# Working through a minibinder design for a JAB domain-containing protein

The target is a bacterial JAB domain-containing protein.

Target sequence: MTSPMFPAIDTWILPQAAVAASLEEMAIDGRAGNEGIVLWLGRREGRVAEVTHVVRLRGPLVAKAPDLLTVDSVLFADVADLAFELGVRLVGQVHSHGPFAGVRFSRTDHTYGLRVPSYLSAVAPDYALNPDTQAIDFGFHVFEPSTDAAGCYRLLNTDEVRTRILTPADRVVQVLSVGEDPCEP

Starting binder: ERLFRVRRLSLTDERITLLLTDQEGREFIVEAPAPLPGQNYVYVEVEGEENLIQAFVNPSEFEA

Predicted starting complex, target first:
Amino acid sequence: MTSPMFPAIDTWILPQAAVAASLEEMAIDGRAGNEGIVLWLGRREGRVAEVTHVVRLRGPLVAKAPDLLTVDSVLFADVADLAFELGVRLVGQVHSHGPFAGVRFSRTDHTYGLRVPSYLSAVAPDYALNPDTQAIDFGFHVFEPSTDAAGCYRLLNTDEVRTRILTPADRVVQVLSVGEDPCEP
Amino acid sequence: ERLFRVRRLSLTDERITLLLTDQEGREFIVEAPAPLPGQNYVYVEVEGEENLIQAFVNPSEFEA
């Protein structure tokens, strides 16, 4: 029996604008001494995924601490619903680490990361506080399923990042917020 | 790629049943082997699709 496989993503288009918007949002938390996170929405066609939206997570369903992030699964469900309404899907994320943690997934990142084939999960250094940070400075991890095991996140090496993570300078992205946003009339 | 809203209708130790809704509002009830603990996807067959559909599975979709 042949099982038609969903083709793995080999190339991601992550516009410079998405990187910048991601760093800007996470830096808010970084200035408070905490990790931050954004989600990336976009389109998949063939073996290419393109990020078209950066999602800021607001409200009580995200908890941010110096060495820990907690995102409630309800918030992921809300993001998935919004993505469907916009005609896009969740394709990845970035979260930040503090200055001494590096950009490799921690044990906690491995344990609680979304286990979705080809999900792109990046780690930004230095609480995202350095505005000159480039995509190449991120630790990019890709979830790789296995036929006889649960699968795992694998860190892309430098050559893989250079060839598989494309960062065009001339694309715009949409920036969205999800969660409870305290508004003042 | 064809997009679906996913709702989990039931989950047993062996099987998961999903309601998929496409962009035109068409609904599909599909079934697959239960995902591993912590796994956030299943592959399902949908009428008219050549490849399996990777359906995101979120635990909060089953809150009573």

All structures and binding effects described here are computed predictions, not experimental measurements.

## Step 1: L3Y

What does L3Y do in the binder's N-terminal loop?

Predicted binding is reduced. Leu3 rests against target Phe84, Gly87, Val88 and Arg89, whereas tyrosine keeps only Gly87 and Val88, suggesting that its ring fits less well. The starting design remains the template, the base for further substitutions.

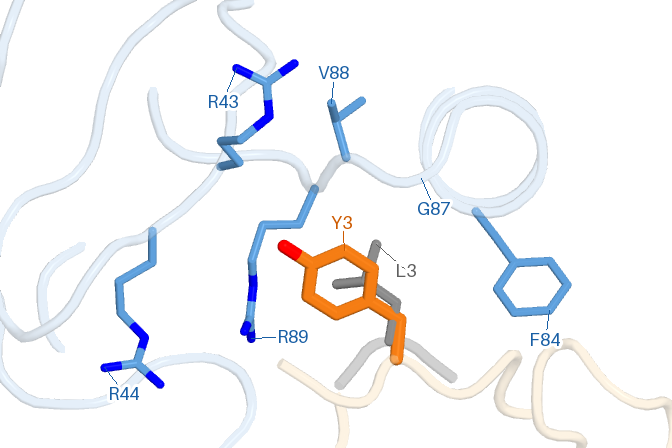
L3Y, with the old side chain gray, the new one orange, and target residues, including Phe84 and Arg89, blue. In every panel, a dashed line is a polar contact in that particular model; the text goes by what most predictions agree on, which may be fewer bonds.

## Step 2: F62K

How does F62K, in the binder's sixth strand, affect affinity?

Predicted affinity is higher. Phe62 has no stable partner, while lysine forms salt bridges with target Asp78 and Asp81, so complementary charge probably helps. F62K enters the template.

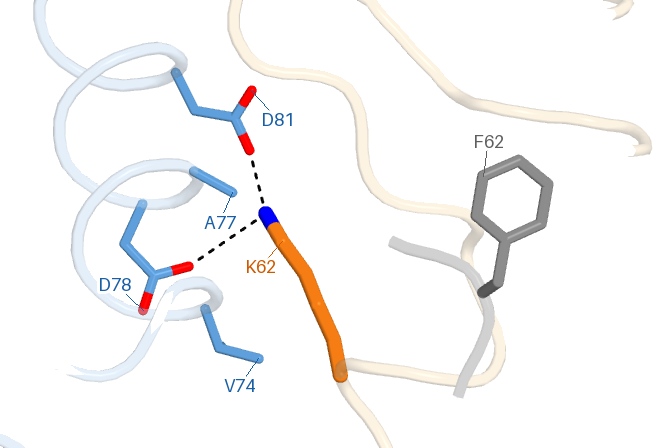
F62K near target Asp78 and Asp81, with the old binder overlaid on the new pose.

## Step 3: R7E, E50L, L52I

What follows from R7E in the first strand with E50L and L52I in the fifth?

Computed binding falls sharply. Binder Arg7 loses its salt bridge to target Asp81, which glutamate might repel. Leu50 trades target Phe6 for Met5, Ile52 loses target Pro117, and the pose shifts. No single substitution can be blamed, and none is kept.

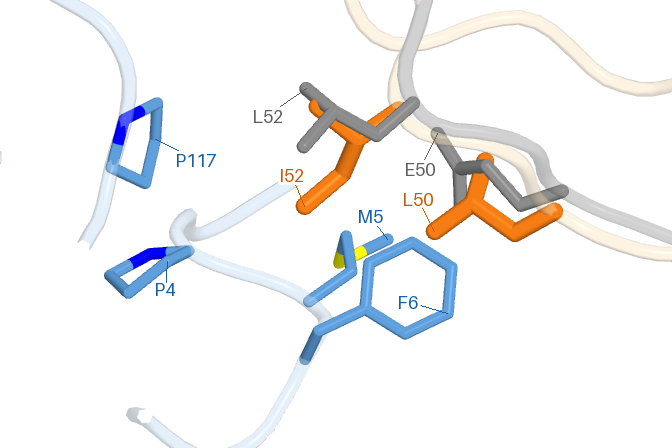
L52I and E50L beside target Met5, Phe6 and Pro117.

## Step 4: E1D, D22Y, E50M

How does N-terminal E1D fare with the strand substitutions D22Y and E50M?

This variant is a poorer predicted binder and is dropped. The shorter Asp1 loses Glu1's salt bridge to target Arg89. That is a plausible cause, since binder positions 22 and 50 keep similar contacts.

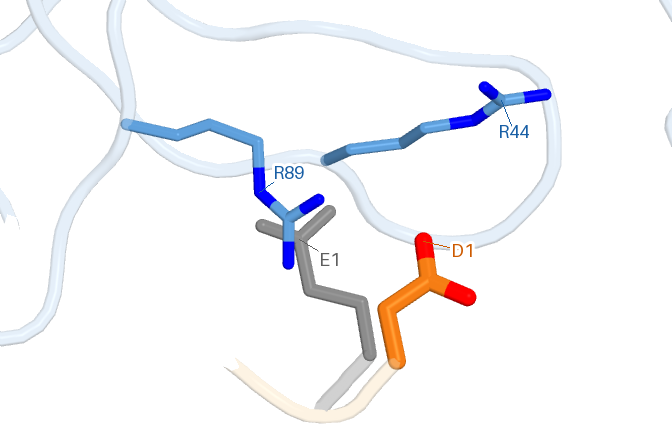
E1D near target Arg44 and Arg89.

## Step 5: R5A, Q23E, P37I

What happens with R5A in the first strand and Q23E and P37I in loops?

Predicted binding is greatly reduced. The variant cannot be placed reliably, so its contacts are unknown. In the template, which stays, Arg5 and Gln23 lie against target Phe84, and Gln23 hydrogen-bonds to its backbone. Disturbing that patch may be responsible.

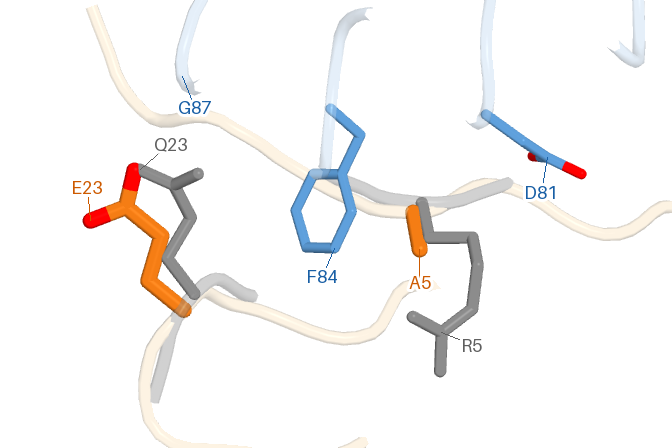
R5A and Q23E overlaid on the earlier pose, near target Asp81, Phe84 and Gly87.

## Step 6: Y41W, E61F, E63F

What do Y41W in the fourth strand and E61F and E63F in the sixth do?

Together they are expected to enhance affinity. The pose shifts, and Trp41 keeps target Arg115 and Pro117 while adding Met1, Phe143 and Pro145.

Neither glutamate has a lasting contact. By contrast, Phe61 meets target Ser73, Phe76, Gly113 and Leu114, and Phe63 settles among target Ile37, Leu69, Val71, Gln93, His95 and Gly113. Their backbones pair with Val71 and Leu69, respectively. Burying nonpolar surface likely helps, and all three substitutions join the template.

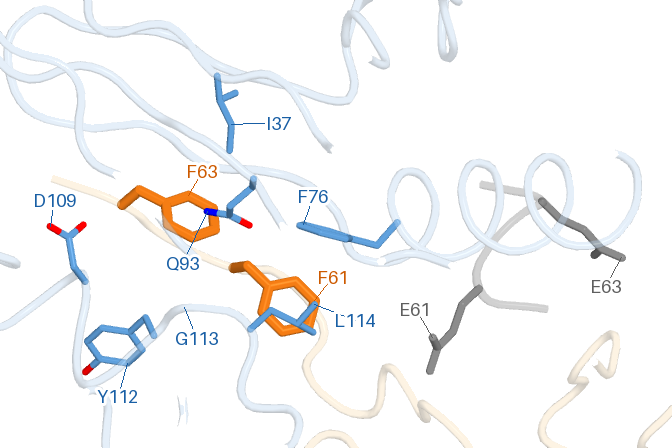
E63F and E61F near target Ile37, Phe76 and Leu114, with the old binder overlaid on the new pose.

## Step 7: Q23Y, Q39Y, A64N

How do the loop substitutions Q23Y, Q39Y and A64N fare?

Predicted affinity is much lower, so the template stands. Both tyrosines gain contacts, but Asn64 loses alanine's packing against target Leu68 and Thr108 and its backbone hydrogen bonds to His97, Ser106 and Asp109. The binder's C-terminus may need a small residue.

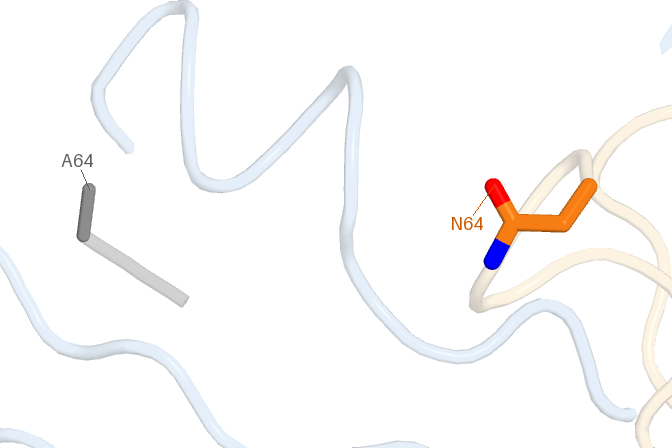
A64N, with the old binder overlaid on the new pose and no target residue close enough to show.

## Step 8: E50R

Does reversing a fifth-strand charge with E50R matter?

Predicted binding is essentially unchanged. Arginine still touches target Met5 but leaves Phe6, suggesting that this position tolerates either charge. The template keeps Glu50.

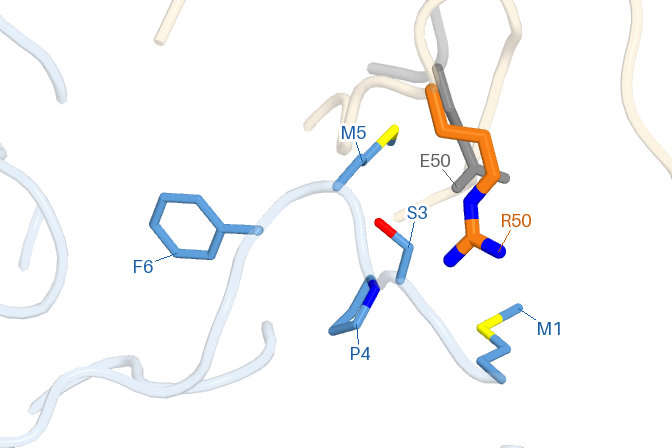
E50R beside target Met5 and Phe6.

## Step 9: Q23M, Q54M

What comes of Q23M in a loop with Q54M in the fifth strand?

Computed binding goes down steeply. Met23 still touches target Phe84, and Met54 target Val116, but the glutamines' hydrogen bonds to the target backbone at Phe84 and Leu90 disappear. Binder Asn40 also loses its backbone pairing with target Arg115. Either substitution could be responsible, and the pair is dropped.

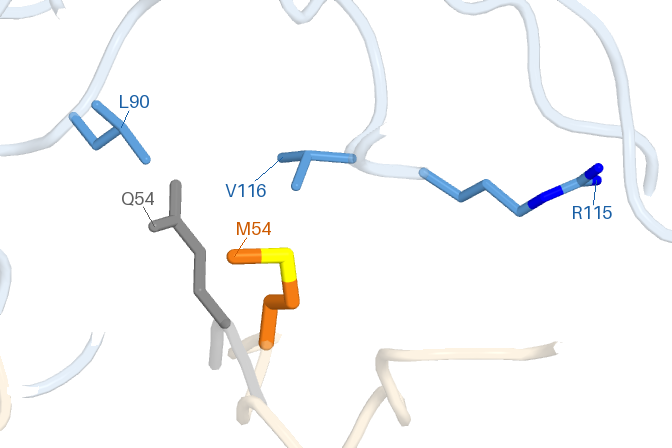
Q54M near target Leu90, Arg115 and Val116.

## Step 10: F63W

What does F63W do in the sixth strand?

It is expected to reduce affinity substantially. Tryptophan retains phenylalanine's partners and adds target Asp109, so the local contacts do not explain the loss. Perhaps the larger ring strains the fit. Phe63 stays.

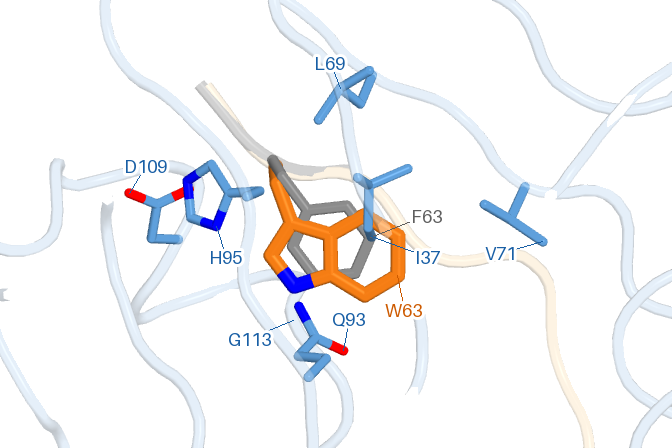
F63W among target Ile37, Leu69, His95 and Asp109.

## Step 11: F61H

How does F61H fare on the same strand?

The result is a far poorer predicted binder. Histidine preserves the backbone pairing with target Val71 but loses Phe76, Gly113 and Leu114. Its smaller, more polar ring seems ill suited to this nonpolar patch, and Phe61 stays.

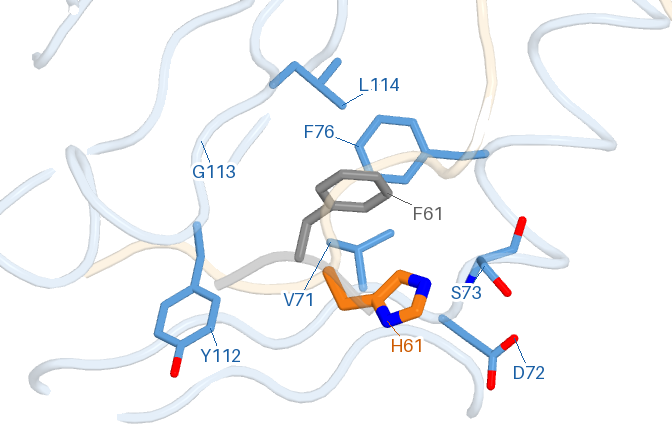
F61H near target Val71, Phe76 and Leu114.

## Step 12: R2F, Q23D, L52Q

What follows from R2F and Q23D in loops with L52Q in the fifth strand?

Predicted affinity drops markedly, leaving the template as it is. Binder position 2 loses its backbone hydrogen bond to target Arg89, and the shorter Asp23 only grazes target Phe84. Gln52 keeps leucine's partners, though it is more polar. Any of these could contribute.

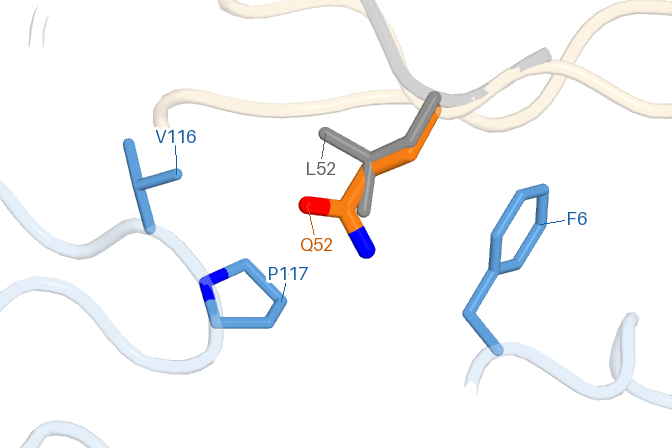
L52Q beside target Phe6, Val116 and Pro117.

## Step 13: E50R, Q54M

What happens when E50R and Q54M share the fifth strand?

Predicted binding is improved, and both enter the template. Arg50 touches target Met5 and Phe6, as glutamate does. Met54 keeps target Val116 and exchanges a hydrogen bond to Leu90 for nonpolar packing against it.

Since E50R alone is neutral, methionine appears to supply the gain, at least alongside Arg50. That makes Q23M the likelier liability in step 9.

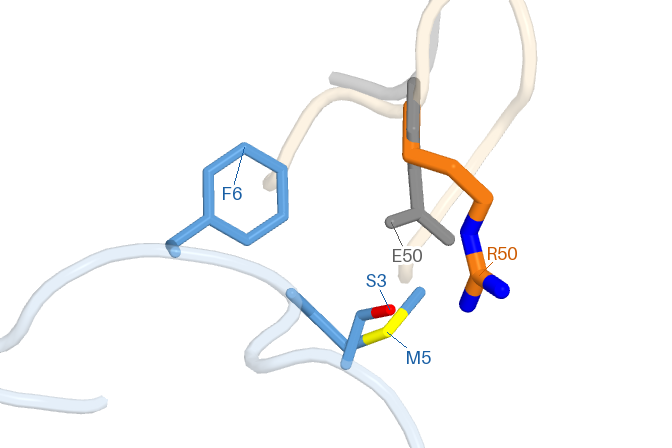
E50R near target Ser3, Met5 and Phe6.

## Step 14: Y43L, L52P, F63L

How do the strand substitutions Y43L, L52P and F63L fare?

Computed binding is far weaker, and none is kept. Leu43 and Pro52 both lose target Phe6, and proline may distort its strand. Leu63 keeps its backbone pairing but loses target partners including Ile37, Val71 and Phe76, so it probably underfills the site.

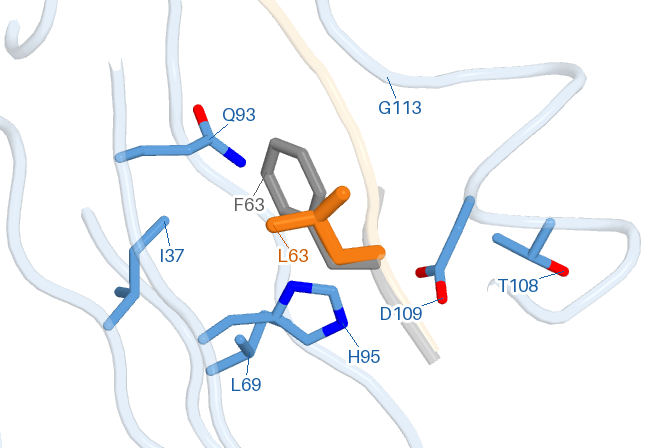
F63L among target Ile37, Leu69, His95 and Asp109.

## Step 15: F4Q, F56Y

What do the loop substitutions F4Q and F56Y do?

Predicted binding is strongly reduced, so the template holds. Binder position 4 scarcely reaches target Phe84 either way. Tyr56 keeps target Phe76 and Leu114 but loses Ala77, Ala80 and Leu90, hinting that its hydroxyl suits this nonpolar surface poorly.

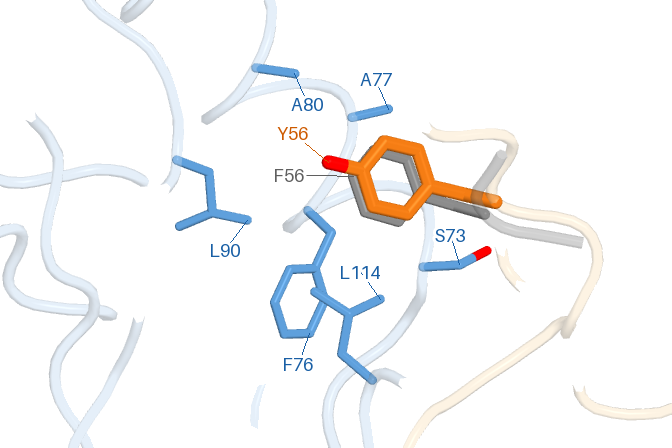
F56Y near target Phe76, Ala80, Leu90 and Leu114.

## What this target wants

The best design, a far better predicted binder than the start, carries Y41W, E50R, Q54M, E61F, F62K and E63F.

Final binder: ERLFRVRRLSLTDERITLLLTDQEGREFIVEAPAPLPGQNWVYVEVEGERNLIMAFVNPSFKFA

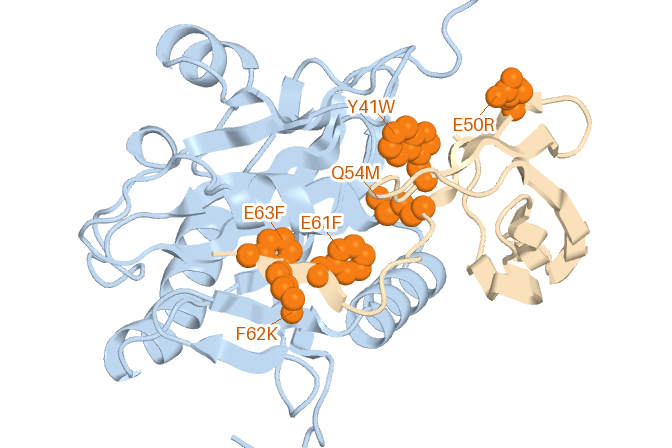
The final complex, with the target pale blue, the binder pale orange and the substituted side chains as orange spheres.

The predictions favor a binder strand paired with target Leu69 and Val71, with phenylalanine at positions 61 and 63. Between them, Lys62 ends up against target Tyr112 rather than its earlier aspartate partners. They also favor nonpolar packing from Trp41 on target Pro117 and Phe143, Met54 on target Leu90 and Val116, and Phe56 on the target helix bearing Phe76. Position 50 accepts either charge.

Combined substitutions suggest, less firmly, keeping the binder's small Ala64, hydrogen-bonding Gln23 and salt-bridging Glu1 and Arg7. Single substitutions give the clearest predicted warnings: avoid tyrosine at 3, histidine at 61 and tryptophan at 63.